The target is ribosome-binding factor A from an Actinomycetes bacterium.

Target sequence: MARRSNERAYGGAASFPRTRRVNQFLREVVADELERLSDADERLRLLTVTDVATSPDLRNATIYFGSLSEDAIEALEERRIAIQRAVGSQSRMKRTPKLSFELDPAVTEGAKIDEALRRLDQRDATD

Starting binder sequence: RRELRRNIRRNRRERRQLLRQLFRIYRSPGGNSRRSQRRTRRLRAQLAEAFARARRLIREAEAQ

All structures and outcomes here were predicted by computation, and none was measured in an assay.

## Round 1: R5L+Q37V

The pair R5L+Q37V was predicted to be damaging, and the starting design stayed in place. Binder Arg5, in helix 1, had grazed target Asp124, while binder Gln37, in helix 2, had lain at the edge of target Gln24, Arg27 and Glu28. With both replaced, the binder could not be placed reliably on the target. Each substitution put a hydrocarbon side chain near polar or charged groups, which probably suited neither site, but their separate effects could not be told apart.

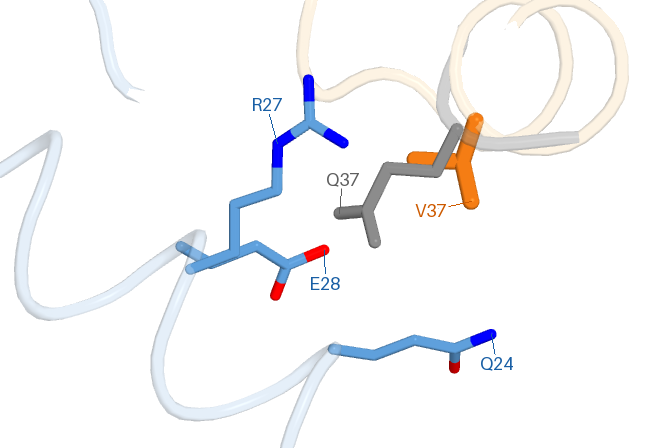
Q37V, with the variant laid onto the earlier design's pose, showing the old side chain in gray, the new one in orange and target Gln24, Arg27 and Glu28 in blue. In every panel, a dashed line is a polar contact in that particular model; the text goes by what most predictions agree on, which may be fewer bonds.

## Round 2: Q37D

On its own, Q37D was expected to help, and this variant became the best design so far. Binder Asp37 stayed in light contact with target Gln24 and Arg27 but no longer reached Glu28. Elsewhere, the binder's own Arg27 came to rest against target Thr48. A carboxylate near the target's positively charged Arg27 was a plausible source of the gain, and something valine could not have offered, although no salt bridge appeared at this stage.

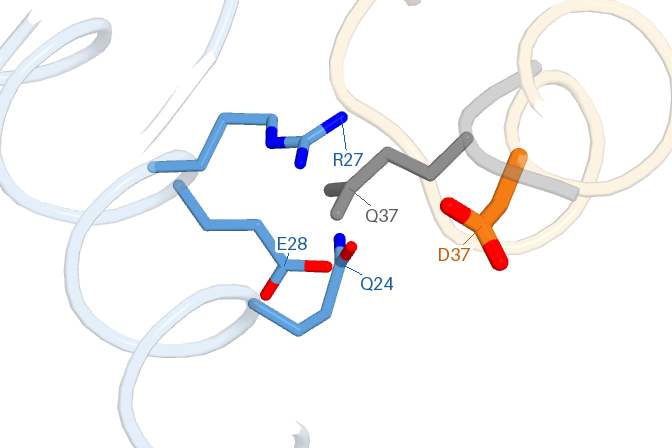
Q37D, shown with target Gln24, Arg27 and Glu28.

## Round 3: R41M+R55Q

Two substitutions in helix 2, R41M+R55Q, were expected to hurt and were not kept. Binder position 41 had no stable target partner as either arginine or methionine. Binder Arg55, however, had formed a salt bridge with target Glu109, and the neutral Gln55 merely brushed target Ile113. The backbone hydrogen bond from binder Ala61 to target Arg123 also disappeared. Loss of the charge pair was the likeliest explanation, though R55Q was never tried alone.

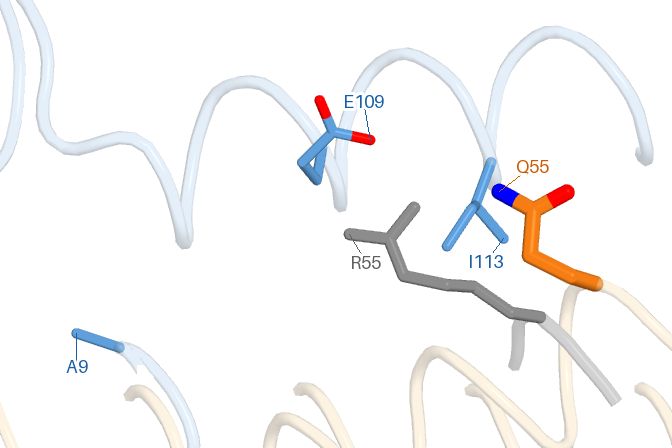
R55Q, shown with target Ala9, Glu109 and Ile113.

## Round 4: L19G

L19G was predicted to be severely damaging, so the leucine stayed. Binder Leu19, in helix 1, had made only glancing contact with target Ala106, yet the glycine variant had no dependable binding mode. So small a contact hardly accounted for so large a loss. Glycine favors helices poorly and leaves a gap where a leucine was, so the substitution may have unsettled the helix or its packing within the binder.

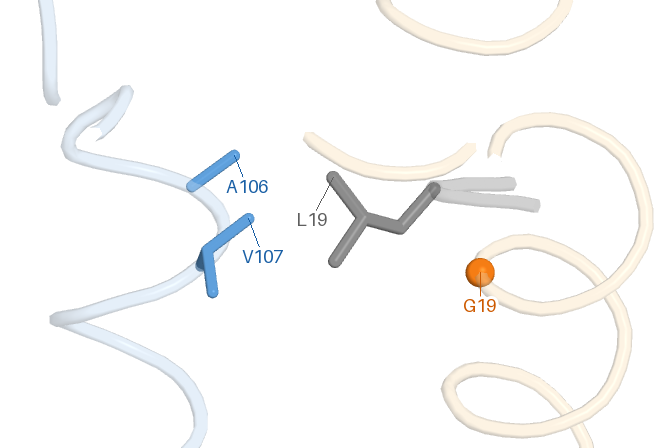
L19G, shown with target Ala106 and Val107.

## Round 5: R12Y+I58L

Combining R12Y+I58L was expected to hurt badly, and neither substitution was carried forward. Binder Arg12, in helix 1, had lain against target Asp114, and binder Ile58, in helix 2, had nestled against target Ala116, Leu117 and Leu120. The variant's position on the target was too uncertain to read new contacts from. One substitution removed a positive charge beside an acidic residue and the other reshaped a hydrophobic contact, so from this round alone either could have been responsible.

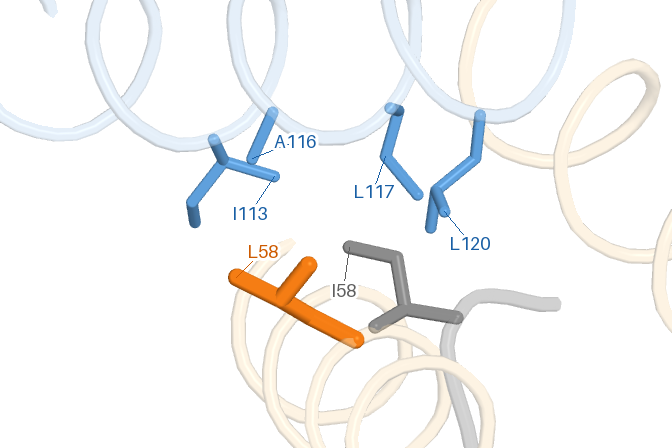
I58L, shown with target Ile113, Ala116, Leu117 and Leu120.

## Round 6: N32Q

The loop substitution N32Q was predicted to be damaging and was dropped. Binder Asn32 had made a backbone hydrogen bond to target Gln24 and leaned on target Arg27. Gln32, longer by a methylene, kept these contacts, reached target Ala31 and hydrogen-bonded to the backbone of target Val49. Binder Arg5 also gained a salt bridge with target Asp124, and binder Arg34 a backbone hydrogen bond to target Glu28. The interface looked richer, so the contacts did not explain the result.

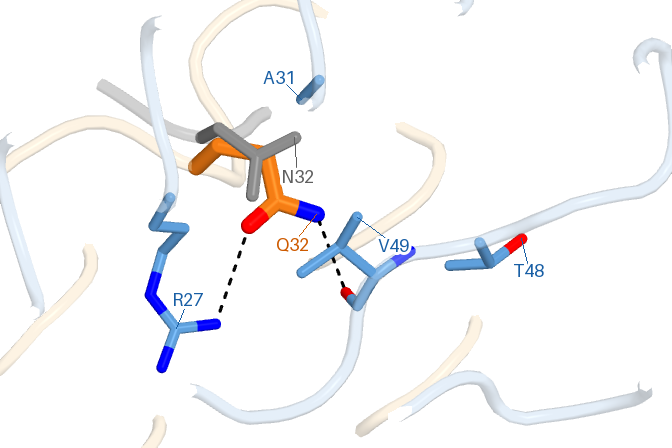
N32Q, shown with target Arg27, Ala31, Thr48 and Val49.

## Round 7: I58L

Tried alone, I58L was predicted to be highly damaging, leaving the best design so far unchanged. Where binder Ile58 had fitted against target Ala116, Leu117 and Leu120, the leucine variant gave no trustworthy arrangement of the complex. This substitution was therefore enough to produce a loss like that of round 5, while the effect of R12Y remained unknown. Isoleucine branches at the beta carbon and leucine one carbon farther out, which suggested that this patch of target helix was sensitive to shape as well as hydrophobicity.

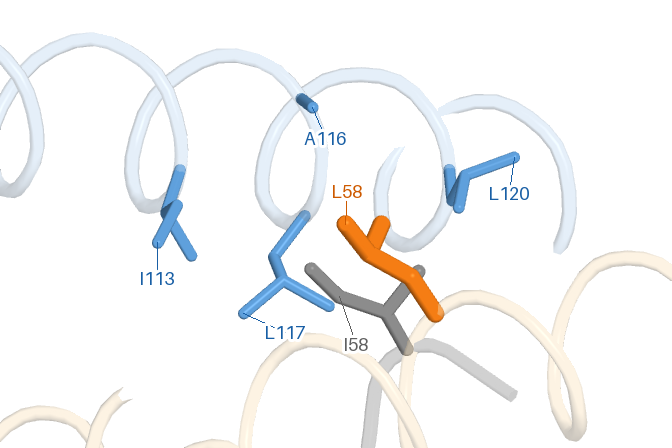
I58L, with target Ile113, Ala116, Leu117 and Leu120 drawn.

## Round 8: F51G+A54R

F51G+A54R, both in helix 2, was expected to hurt greatly and was set aside. Binder Phe51 had covered a broad surface formed by target Tyr10, Ala106, Glu109, Gly110 and Ile113, and binder Ala54, a turn along, had also touched Ile113. The variant could not be positioned with any certainty. Glycine removed the aromatic ring, while arginine brought a long, charged side chain to a site where a methyl group had met a hydrophobic residue. Either could plausibly have disrupted the packing around target Ile113.

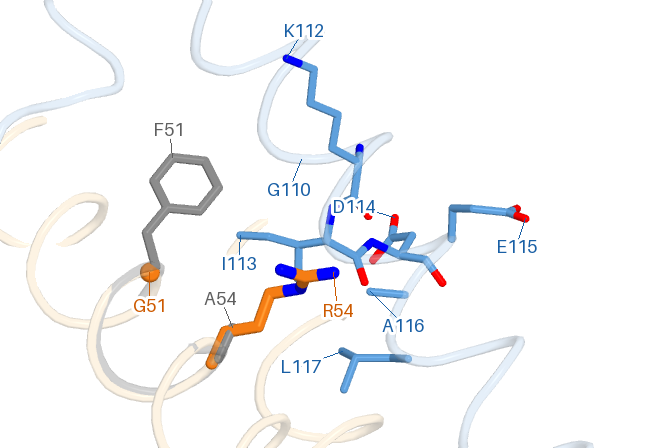
F51G+A54R, with the variant laid onto the earlier design's pose, shown with target Gly110, Lys112, Ile113, Asp114, Glu115, Ala116 and Leu117.

## Round 9: R27K

R27K was predicted to be tolerated, with no real change, and the arginine was retained. In helix 1 of the binder, Lys27 rested on target Thr48 just as Arg27 had. Both residues carry a positive charge at the end of a long aliphatic stem, so this contact apparently did not require the guanidinium group.

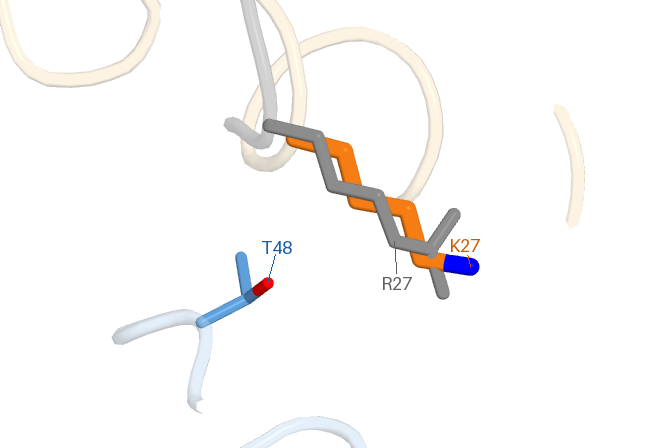
R27K, shown with target Thr48.

## Round 10: R15W+Y26H

Together, R15W+Y26H were predicted to be strongly advantageous, and both joined Q37D in the best design so far. In helix 1, binder Arg15 had formed a salt bridge with target Asp114, whereas Trp15 lay across target Gly110, Ile113 and Asp114. Binder His26 preserved what Tyr26 had done, contacting target Thr50 and hydrogen-bonding to its backbone. Elsewhere, binder Arg5 gained a salt bridge with target Asp124, binder Leu19 settled against target Ala106, and binder Glu62 made a backbone hydrogen bond to target Arg123.

A glycine leaves a shallow opening on the face of a helix, and a flat indole is well suited to cover such a spot beside an isoleucine. That made Trp15 the more obvious candidate for the gain, but neither substitution was tried alone, so the credit belonged to the pair.

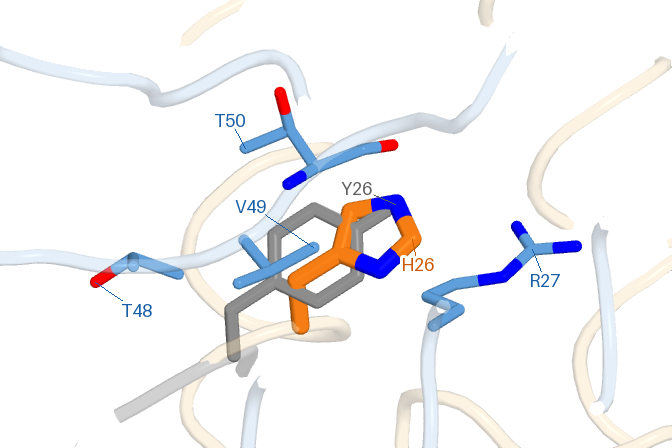
Y26H, shown with target Arg27, Thr48, Val49 and Thr50.

## Round 11: R5K+N32F

R5K+N32F was expected neither to help nor to hurt, and it was not adopted. Binder Arg5 had formed salt bridges with target Asp121 and Asp124, of which Lys5 kept only the latter. In the loop, binder Phe32 retained the asparagine's contact with target Arg27, and added packing against target Glu28 and a backbone hydrogen bond to target Gln24. The binder's Arg27 lost touch with target Thr48. Small gains and losses may have cancelled, or none may have mattered much.

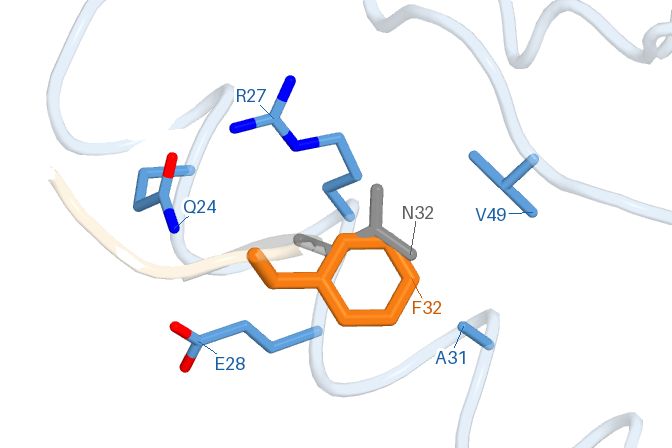
N32F, shown with target Gln24, Arg27, Glu28, Ala31 and Val49.

## Round 12: A54S

The substitution A54S was predicted to be neutral, so the alanine remained. Binder Ser54 sat against target Ile113 as Ala54 had, although binder Leu19 lost its contact with target Ala106. Serine is only a little larger than alanine, and that probably let it fit the same space despite its hydroxyl group.

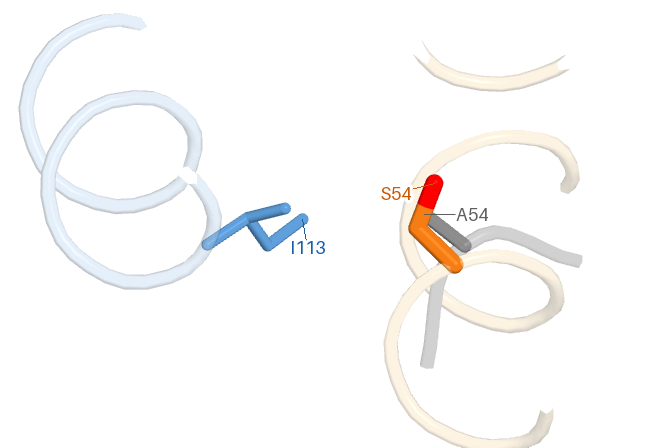
A54S, shown with target Ile113.

## Round 13: A52P

A52P was expected to hurt and went no further. Neither alanine nor proline at binder position 52 made a lasting contact with the target, and the changes appeared elsewhere. Binder Phe23 lost its packing against target Asp104, as did binder Glu62 against target Leu120, while binder Arg16 gained a salt bridge with target Asp114. Proline lacks the amide hydrogen that helical hydrogen bonding needs, so it probably distorted helix 2 right beside binder Phe51.

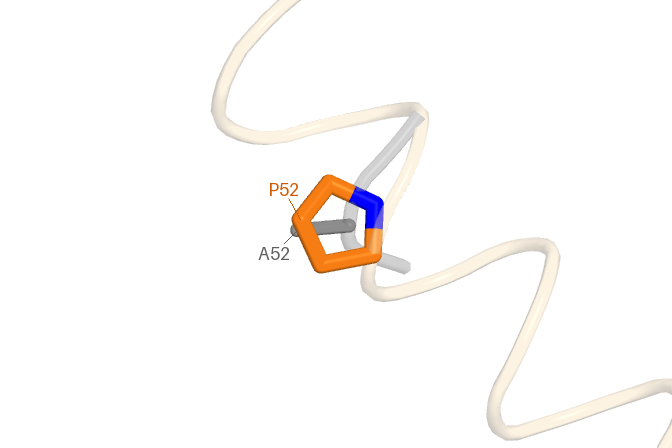
A52P, with no target residue close enough to be drawn.

## Round 14: N32F

By itself, N32F was predicted to be tolerated without any gain, and the asparagine stayed. As in round 11, binder Phe32 kept the contact with target Arg27, added one with target Glu28 and made a backbone hydrogen bond to target Gln24. The matching outcomes implied that R5K had also made little difference. Both glutamine and phenylalanine had now added contacts at this loop position without improving the prediction.

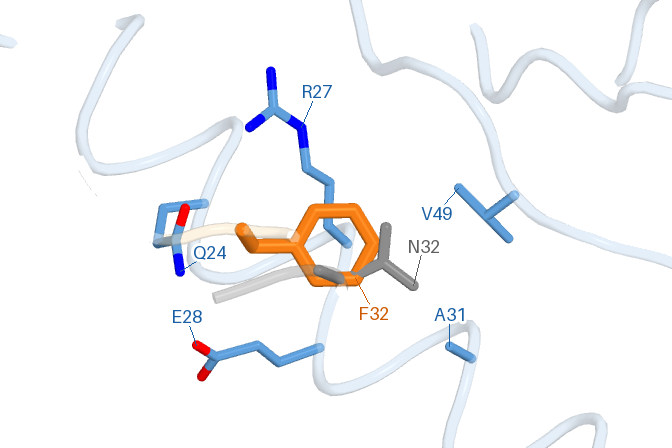
N32F, with target Gln24, Arg27, Glu28, Ala31 and Val49 drawn.

## Round 15: T40I

In helix 2, T40I was predicted to be advantageous, and it was carried into the best design so far. Binder Thr40 had had no consistent target partner, and Ile40 only just reached target Arg27. Other contacts shifted as well: binder His26 gained a hydrogen bond to the backbone of target Val49, and binder Asn32 hydrogen-bonded to target Arg27 and met target Ala31. Binder Leu19 slipped away from target Ala106. Isoleucine is larger than threonine and more at home in a helix, so it may have acted indirectly, steadying this end of the binder against the target.

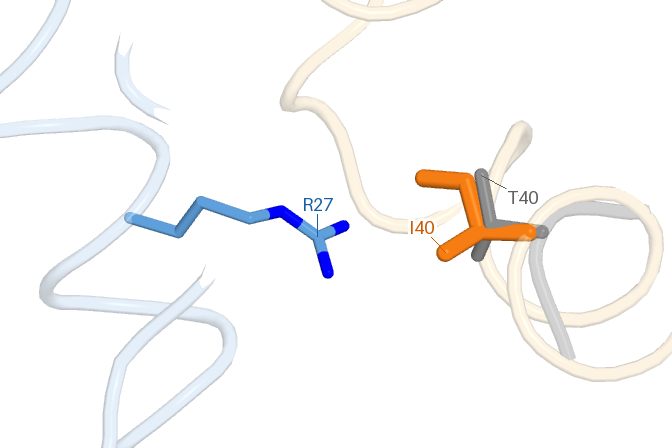
T40I, shown with target Arg27.

## Round 16: R16A

R16A was expected to make no appreciable difference and was not taken up. Binder Arg16, in helix 1, had only skimmed target Asp114, and Ala16 made no persistent contact. The arginine seemed to contribute little, and alanine would be expected to preserve the helix.

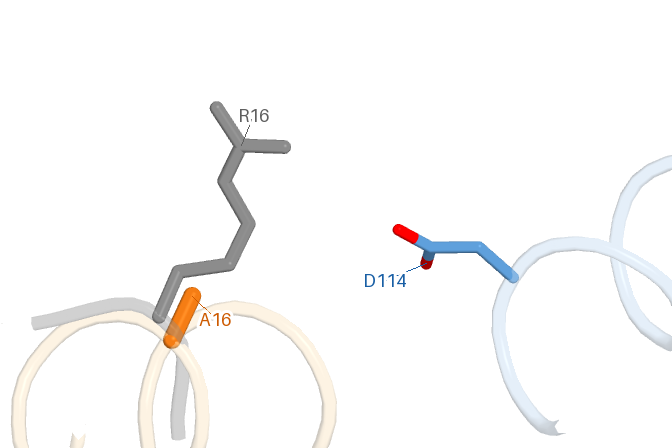
R16A, shown with target Asp114.

## The final design

The best design overall came from round 15 and carried R15W+Y26H+Q37D+T40I. It was predicted to be far better than the starting binder, and its interface was modelled with confidence.

Final binder sequence: RRELRRNIRRNRREWRQLLRQLFRIHRSPGGNSRRSDRRIRRLRAQLAEAFARARRLIREAEAQ

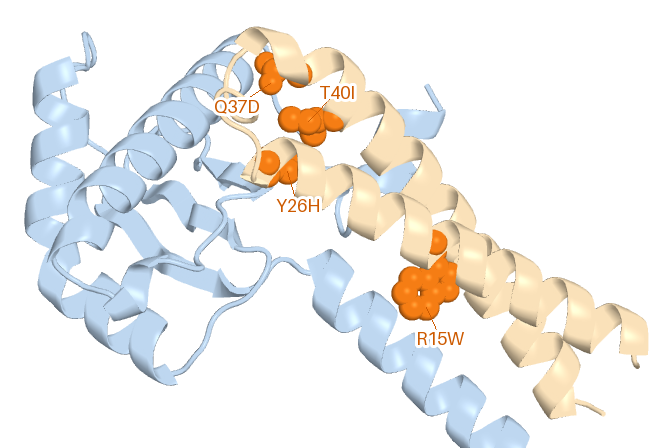
The whole final complex, with the target in pale blue, the binder in pale orange and the side chains that differ from the start as orange spheres.

## What this target wants from a binder

The predictions favored well-shaped hydrophobic cover for the target's helical surface from Ala106 to Leu120. The binder supplied it with aromatic rings at Trp15 and Phe51, a small residue at position 54, and isoleucines at positions 8 and 58. The evidence was clearest for Ile58, since positions 15 and 51 were changed only in pairs and position 8 was never varied. Around this patch, binder Arg5, Arg12 and Arg55 paired with target Asp124, Asp114 and Glu109, respectively, and lysine appeared acceptable at position 5.

Near the target's short strand, the favored design used binder His26 to hydrogen-bond to the backbone of target Val49 and Thr50. Binder Phe23 lay against target Thr50, Gly66, Asp104 and Val107, and binder Arg44 formed a salt bridge with Asp104. The predictions also preferred isoleucine at binder position 40 and aspartate at 37, which in the final model hydrogen-bonded to target Gln24 and formed a salt bridge with target Arg27.

In the binder, the predictions disfavored leucine at position 58, glutamine at 32, and glycine at 19 or proline at 52, even though those last two helical sites had little or no contact with the target. They also went against paired substitutions that removed Phe51 while enlarging Ala54, neutralized Arg41 and Arg55, or made positions 5 and 37 hydrophobic. Extra contacts alone were a poor guide to predicted binding, which seemed to depend on intact helices and on side chains matched to the target in shape and charge.